Engineer: The site on this DUF3572 family protein from Alphaproteobacteria is largely helical, with greasy side chains set among polar and charged ones. How does a nanobody cover the first kind while accommodating the second?

The target is: MVSSFCAYSLIFFQGLISRMTQGSIKNSDEAETLALEVLQFVLADEVLQGRFMSITGITPIDFRQAVHEKEFLGGVLDFLLGNETDLLKFCEEYQIDPEQPSIARRLLPGYTNSD

The starting nanobody is: QVQLVESGGGLVQAGGSLRLSCAASGNISALYEMGWYRQTPGSQRELVATIMMFYDSDAGNTNYVDSVKGRFTISGDNAKNTVYLQMSSLKPEDTAVYYCNLEDIIKPPGRDNNYWGQGTQVTVSS

Modelled complex:
Amino acid sequence: MVSSFCAYSLIFFQGLISRMTQGSIKNSDEAETLALEVLQFVLADEVLQGRFMSITGITPIDFRQAVHEKEFLGGVLDFLLGNETDLLKFCEEYQIDPEQPSIARRLLPGYTNSD
Amino acid sequence: QVQLVESGGGLVQAGGSLRLSCAASGNISALYEMGWYRQTPGSQRELVATIMMFYDSDAGNTNYVDSVKGRFTISGDNAKNTVYLQMSSLKPEDTAVYYCNLEDIIKPPGRDNNYWGQGTQVTVSS
Repeated sequence: MVSSFCAYSLIFFQGLISRMTQGSIKNSDEAETLALEVLQFVLADEVLQGRFMSITGITPIDFRQAVHEKEFLGGVLDFLLGNETDLLKFCEEYQIDPEQPSIARRLLPGYTNSD
Repeated sequence: QVQLVESGGGLVQAGGSLRLSCAASGNISALYEMGWYRQTPGSQRELVATIMMFYDSDAGNTNYVDSVKGRFTISGDNAKNTVYLQMSSLKPEDTAVYYCNLEDIIKPPGRDNNYWGQGTQVTVSS
């Protein structure tokens, strides 16, 4: 299946059918995009949202600034990578190769700082 | 695209109450802030109240301008993408056009995600 046919058949305004990142993540901008899709996945589920807020300590008012911070986005990927069930569910729903989140993590700061 | 439909404005006597609602539809992300702004002729729109739309709402996800604290309450129904503004103890200075706003905090790549309703008139007579 050529990628242009898949992209053409997607319904733009439906989140689960929206055009998704394809191929291998190559740079920090693509890693940030994937991390934002992970954040979307996490916050769309009440249980995941609650766990994320509890583990990270982030408060609702902080999100406005945090979504622009590469270190925060690295933490979003850490949250996903820390639970294989969530990781696989995300990758299935967003049609992402399961190795891509760990590749993206290495492209964002904080990977070597143990945060 | 996102569309906002406001309702609930009107004329009320000072001391009275009104409830505004705003329903959002379209391609909305899981993290967005909704709110109400108001404007009188010749002035800039000013914030009235905002709420970050979360499943577990608490006091940390709302903001109010000082002049409405204790009189107005913003609340959300995340399942319906709808925000409400309960206005009590209304004063003539609350008279304005009230605009619903939605800001999508998880911005899609390359898109502005700030949306406004058409506005609803609130008039408080003395």

Analyst: At the start, binder Leu31 and Phe54 cover target Phe63, while binder Glu33 and Glu103 form salt bridges with target Arg64. Numbering is sequential along each chain, not an antibody scheme. All structures and binding outcomes here are predicted rather than measured. Each trial is compared with the parent, the best design so far.

Engineer: What does Ala30→Leu do in the binder's CDR1?

Analyst: It is predicted to bind much worse. Alanine touches target Leu43 and Ala44 while its backbone hydrogen-bonds to Gln40. Leucine keeps only Ala44, suggesting too little room for it.

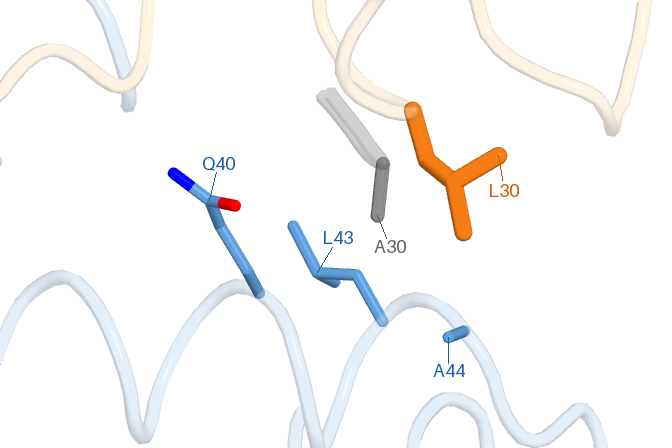
Ala30→Leu beside target Gln40, Leu43 and Ala44, with the old side chain gray, the new orange and target residues blue. In every panel, a dashed line is a polar contact in that particular model; the description keeps to bonds found in a majority of the models.

Engineer: And Asn27→Asp, in the same loop?

Analyst: Predicted affinity is essentially unchanged. Asparagine only grazes target Phe12 and aspartate finds no lasting partner, so the charge probably has little to act on. The parent stays.

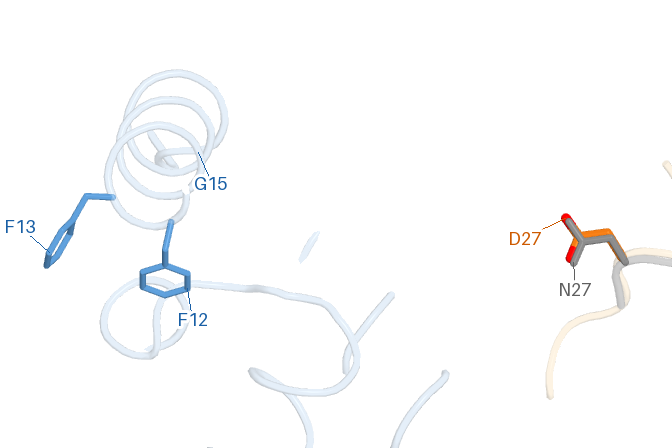
Asn27→Asp near target Phe12, Phe13 and Gly15.

Engineer: What about Asn27→Ser + Ile105→Arg, which reaches into CDR3?

Analyst: The pair is expected to reduce affinity. Serine loses the faint touch on target Phe12. Isoleucine lies against target Arg64 and Val67; arginine instead makes hydrogen bonds but brings positive charge near Arg64, whose salt bridge with binder Glu103 disappears. Repulsion is plausible, though neither change is isolated.

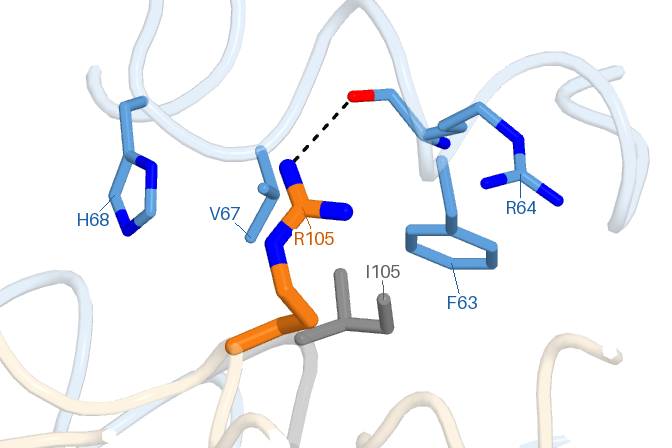
Ile105→Arg with target Phe63, Arg64, Val67 and His68.

Engineer: How does Met52→Glu fare in CDR2?

Analyst: Predicted affinity decreases sharply. Methionine rests on target Pro60, whereas glutamate merely skims Pro60, Ile61 and Arg64, and the binder shifts. A carboxylate likely suits this nonpolar spot poorly, even with arginine nearby.

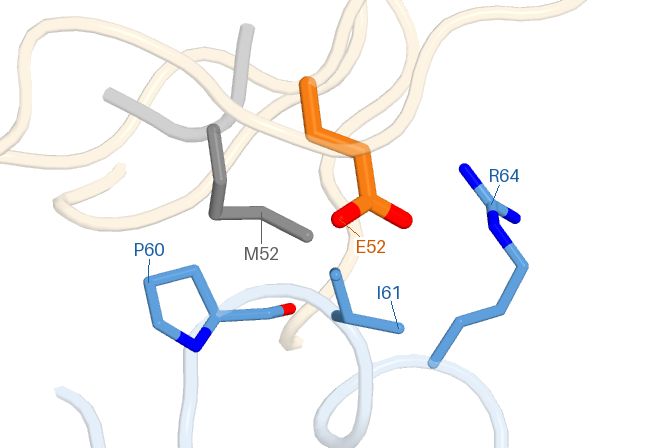
Met52→Glu with target Pro60, Ile61 and Arg64.

Engineer: Suppose the change is Ile105→Leu.

Analyst: It is predicted to bind about as well, and the parent stays. Leucine keeps target Arg64 but gives up Val67 as the pose moves. Either aliphatic shape seems acceptable.

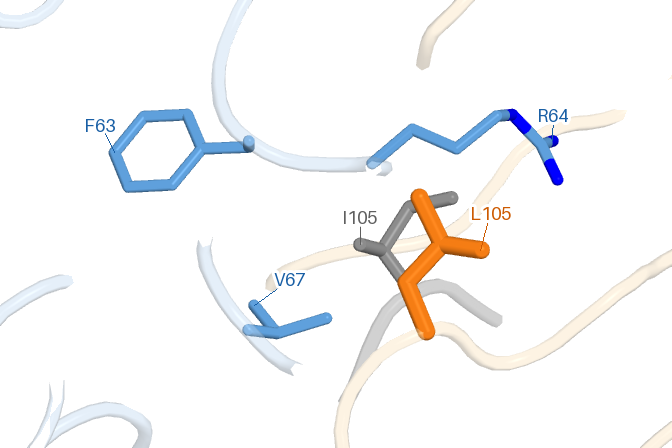
Ile105→Leu with target Phe63, Arg64 and Val67.

Engineer: What happens with Phe54→Trp in CDR2?

Analyst: Expected affinity holds about level, so it is not kept. Like phenylalanine, tryptophan meets target Gln49, Met53 and Pro60, but it loses Phe63. The larger ring apparently adds nothing useful.

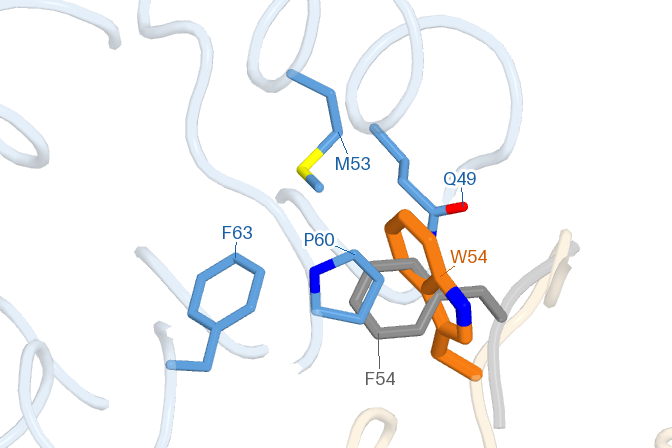
Phe54→Trp with target Gln49, Met53, Pro60 and Phe63.

Engineer: And Phe54→Leu?

Analyst: This is predicted to bind better, and it becomes the parent. Leucine retains target Gln49 and Pro60, trading Met53 and Phe63 for Leu43. A compact, branched side chain may fit this hydrophobic patch more comfortably than either ring.

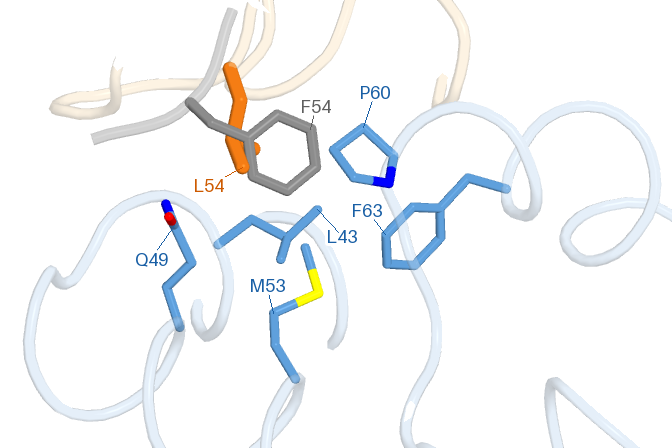
Phe54→Leu with target Leu43, Gln49, Met53, Pro60 and Phe63.

Engineer: In CDR1, what does Ser29→Trp bring?

Analyst: Predicted affinity decreases. Serine only brushes target Gln40, while tryptophan presses against Gln40 and Phe13. The binder also moves, so the added contact may cost it a better fit overall.

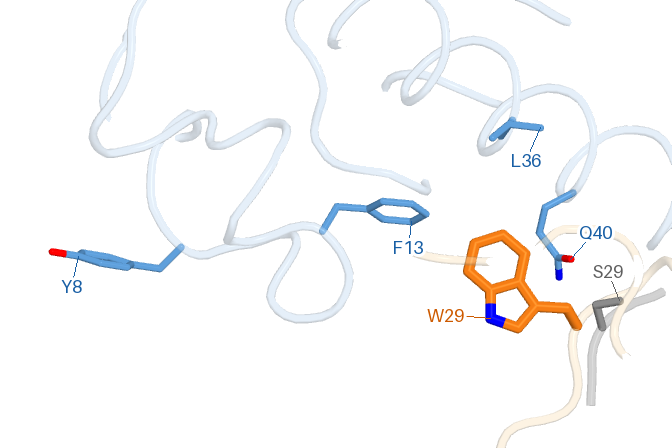
Ser29→Trp with target Tyr8, Phe13, Leu36 and Gln40.

Engineer: What of Gly26→Arg + Ser29→Gly?

Analyst: Together they are expected to reduce affinity greatly. Position 26 has no stable target contact before or after, and position 29 still just grazes target Gln40, yet the pose shifts. The contacts do not explain it; moving a glycine might reshape CDR1.

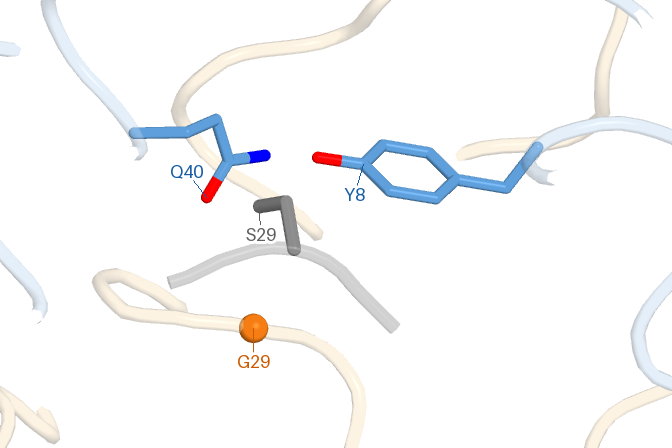
Ser29→Gly with target Tyr8 and Gln40.

Engineer: And Gly26→Gln + Ser29→Tyr?

Analyst: That design is predicted to bind far worse. Glutamine finds no steady partner, and tyrosine lies on target Ala44 rather than Gln40. In the shifted pose, binder Ala30 loses Gln40 and Ala44, and binder Leu31 loses Leu43. Either change could be unseating the loop.

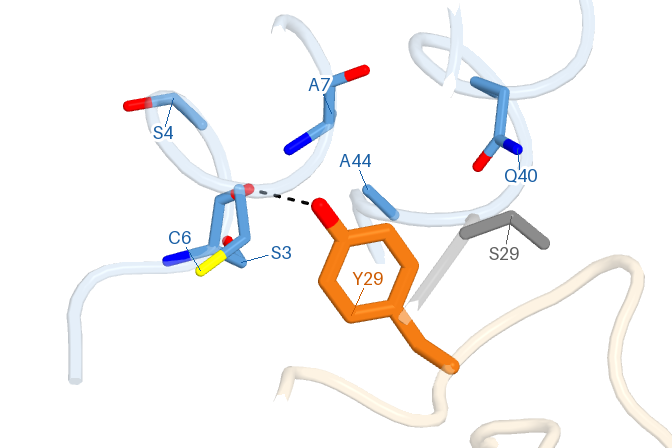
Ser29→Tyr, with the old binder laid onto the new pose, near target residues including Ala7, Gln40 and Ala44.

Engineer: How about Ile106→Gln in CDR3?

Analyst: Predicted affinity decreases steeply. Isoleucine nestles against target Leu39 and Gln40, while glutamine makes only glancing contacts. The binder gains contacts with target Val67 and His68, but its Ala30 comes away from Gln40, Leu43 and Ala44. A polar amide probably cannot replace this hydrophobic anchor.

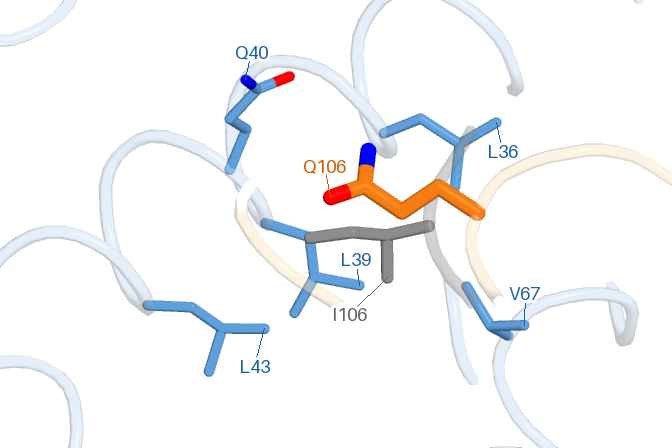
Ile106→Gln with target Leu36, Leu39, Gln40, Leu43 and Val67.

Engineer: What does Leu31→Trp do in CDR1?

Analyst: It is expected to reduce affinity substantially. Tryptophan reaches target Leu43 and Phe63 just as leucine does, but the pose changes and binder Met52 leaves Pro60. The ring may be too bulky to seat there.

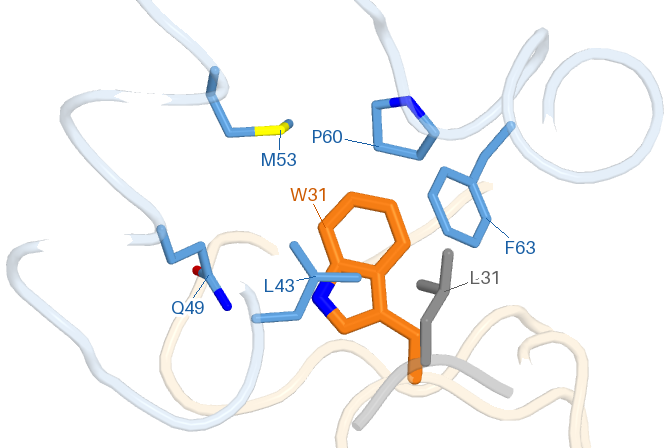
Leu31→Trp with target Leu43, Gln49, Met53, Pro60 and Phe63.

Engineer: And Ser29→Phe?

Analyst: It is predicted to bind worse. Serine's light touch on target Gln40 becomes fuller contact with Gln40 and Phe12, but the binder moves. As with tryptophan, fitting a ring here seems to disturb the interface.

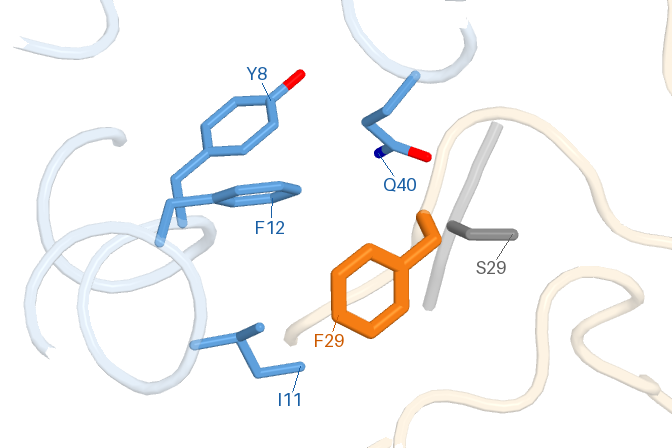
Ser29→Phe with target Tyr8, Ile11, Phe12 and Gln40.

Engineer: What does Met52→Glu do now that the parent carries Leu54?

Analyst: Predicted affinity decreases. Methionine here covers target Pro60 and Ile61, and glutamate hardly reaches them. No shift accompanies it this time, which points to the lost nonpolar contact itself.

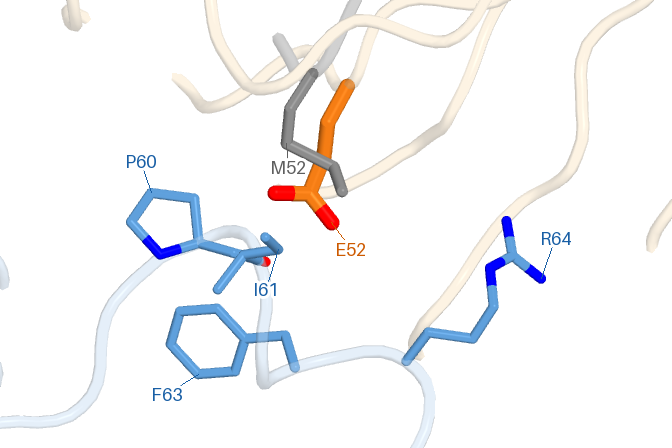
Met52→Glu with target Pro60, Ile61, Phe63 and Arg64.

Engineer: What about Leu31→Ile + Met52→Leu?

Analyst: The pair is expected to enhance affinity, and both enter the parent. Ile31 keeps target Leu43 and Phe63 and adds Pro60, while Leu52 preserves contact with Pro60 and Ile61. Both stay hydrophobic and may fit more snugly, but their contributions cannot be separated.

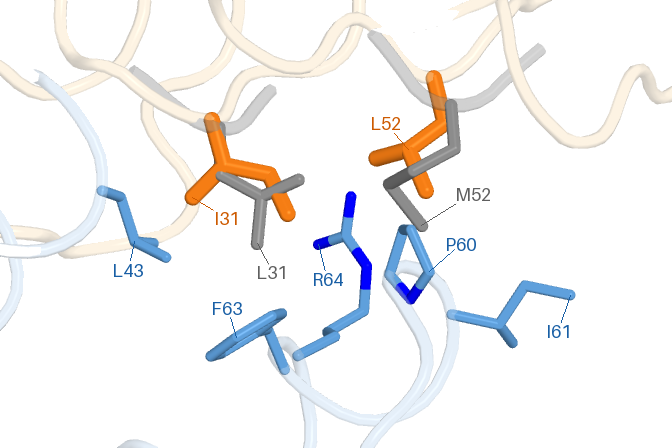
Leu31→Ile + Met52→Leu with target Leu43, Pro60, Ile61, Phe63 and Arg64.

Engineer: How does Glu103→Pro fare in CDR3?

Analyst: It is predicted to bind much worse. Glutamate's salt bridge to target Arg64 is gone, and proline makes no lasting contact. Proline also restricts the backbone and lacks an amide hydrogen, so loop distortion may contribute.

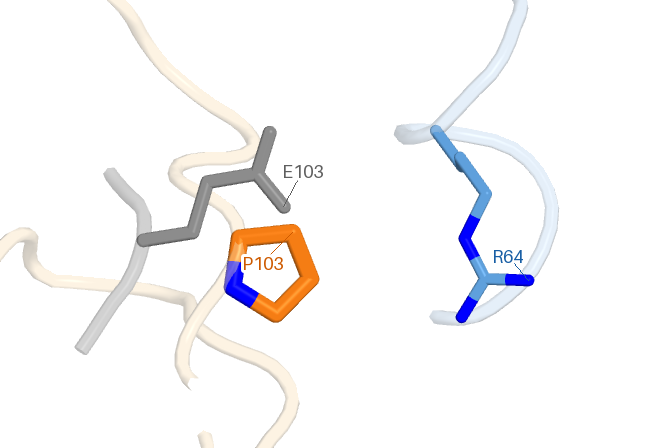
Glu103→Pro with target Arg64.

Engineer: And Pro108→Leu, further along that loop?

Analyst: Predicted affinity increases, and the change is kept. Proline has no steady target contact, whereas leucine lies against target Leu36 and Glu37, plausibly extending the hydrophobic interface. Binder Ser29 also gains a hydrogen bond to target Gln40. Binder Ile31 loses Pro60 and Glu103 loses its salt bridge, so that bridge alone may not explain the previous trial.

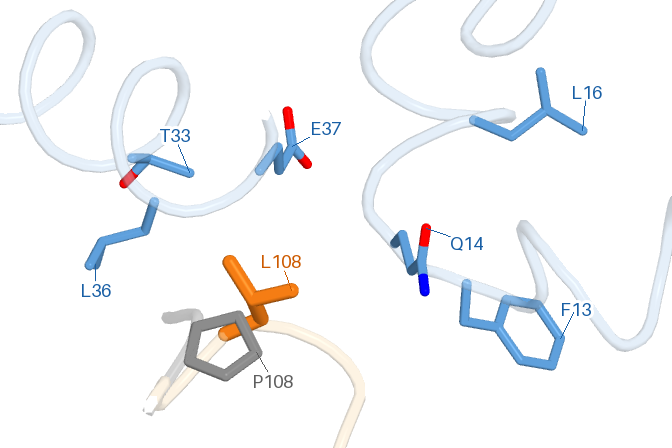
Pro108→Leu near target residues including Thr33, Leu36 and Glu37.

Engineer: Which design is best overall?

Analyst: The one carrying Leu31→Ile + Met52→Leu + Phe54→Leu + Pro108→Leu. It is predicted to bind far better than the start, with a confidently modelled interface.

Its sequence is: QVQLVESGGGLVQAGGSLRLSCAASGNISAIYEMGWYRQTPGSQRELVATILMLYDSDAGNTNYVDSVKGRFTISGDNAKNTVYLQMSSLKPEDTAVYYCNLEDIIKLPGRDNNYWGQGTQVTVSS

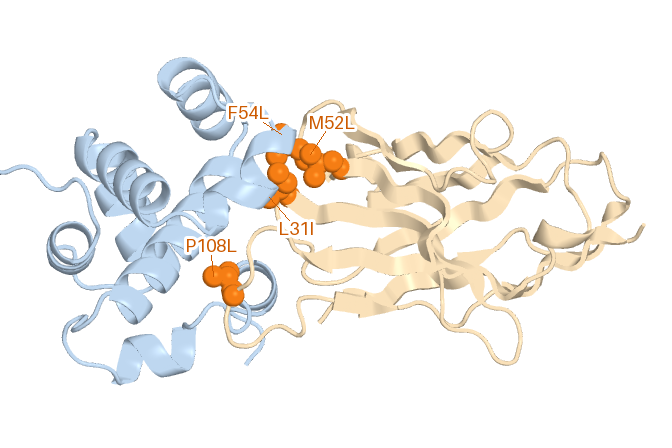
The final complex, target pale blue and binder pale orange, with side chains that differ from the start as orange spheres.

Engineer: So what does this target want from a binder?

Analyst: The predictions favor medium-sized aliphatic side chains. Binder Ile31, Leu52 and Leu54 cover the patch formed by target Leu43, Pro60, Ile61 and Phe63. In CDR3, Ile106 and Leu108 cover target Leu36, Glu37, Leu39 and Gln40, and position 105 takes isoleucine or leucine beside target Arg64. Small residues suit binder positions 29 and 30, where serine and alanine's backbone hydrogen-bond to target Gln40. Binder Glu33 supplies an acidic partner for Arg64.

The predictions disfavor aromatic rings at binder position 29, leucine at 30, tryptophan at 31, glutamate at 52, proline at 103 and glutamine at 106. Arginine at 105 and replacing Gly26 are also suspect, though they appear only alongside other changes.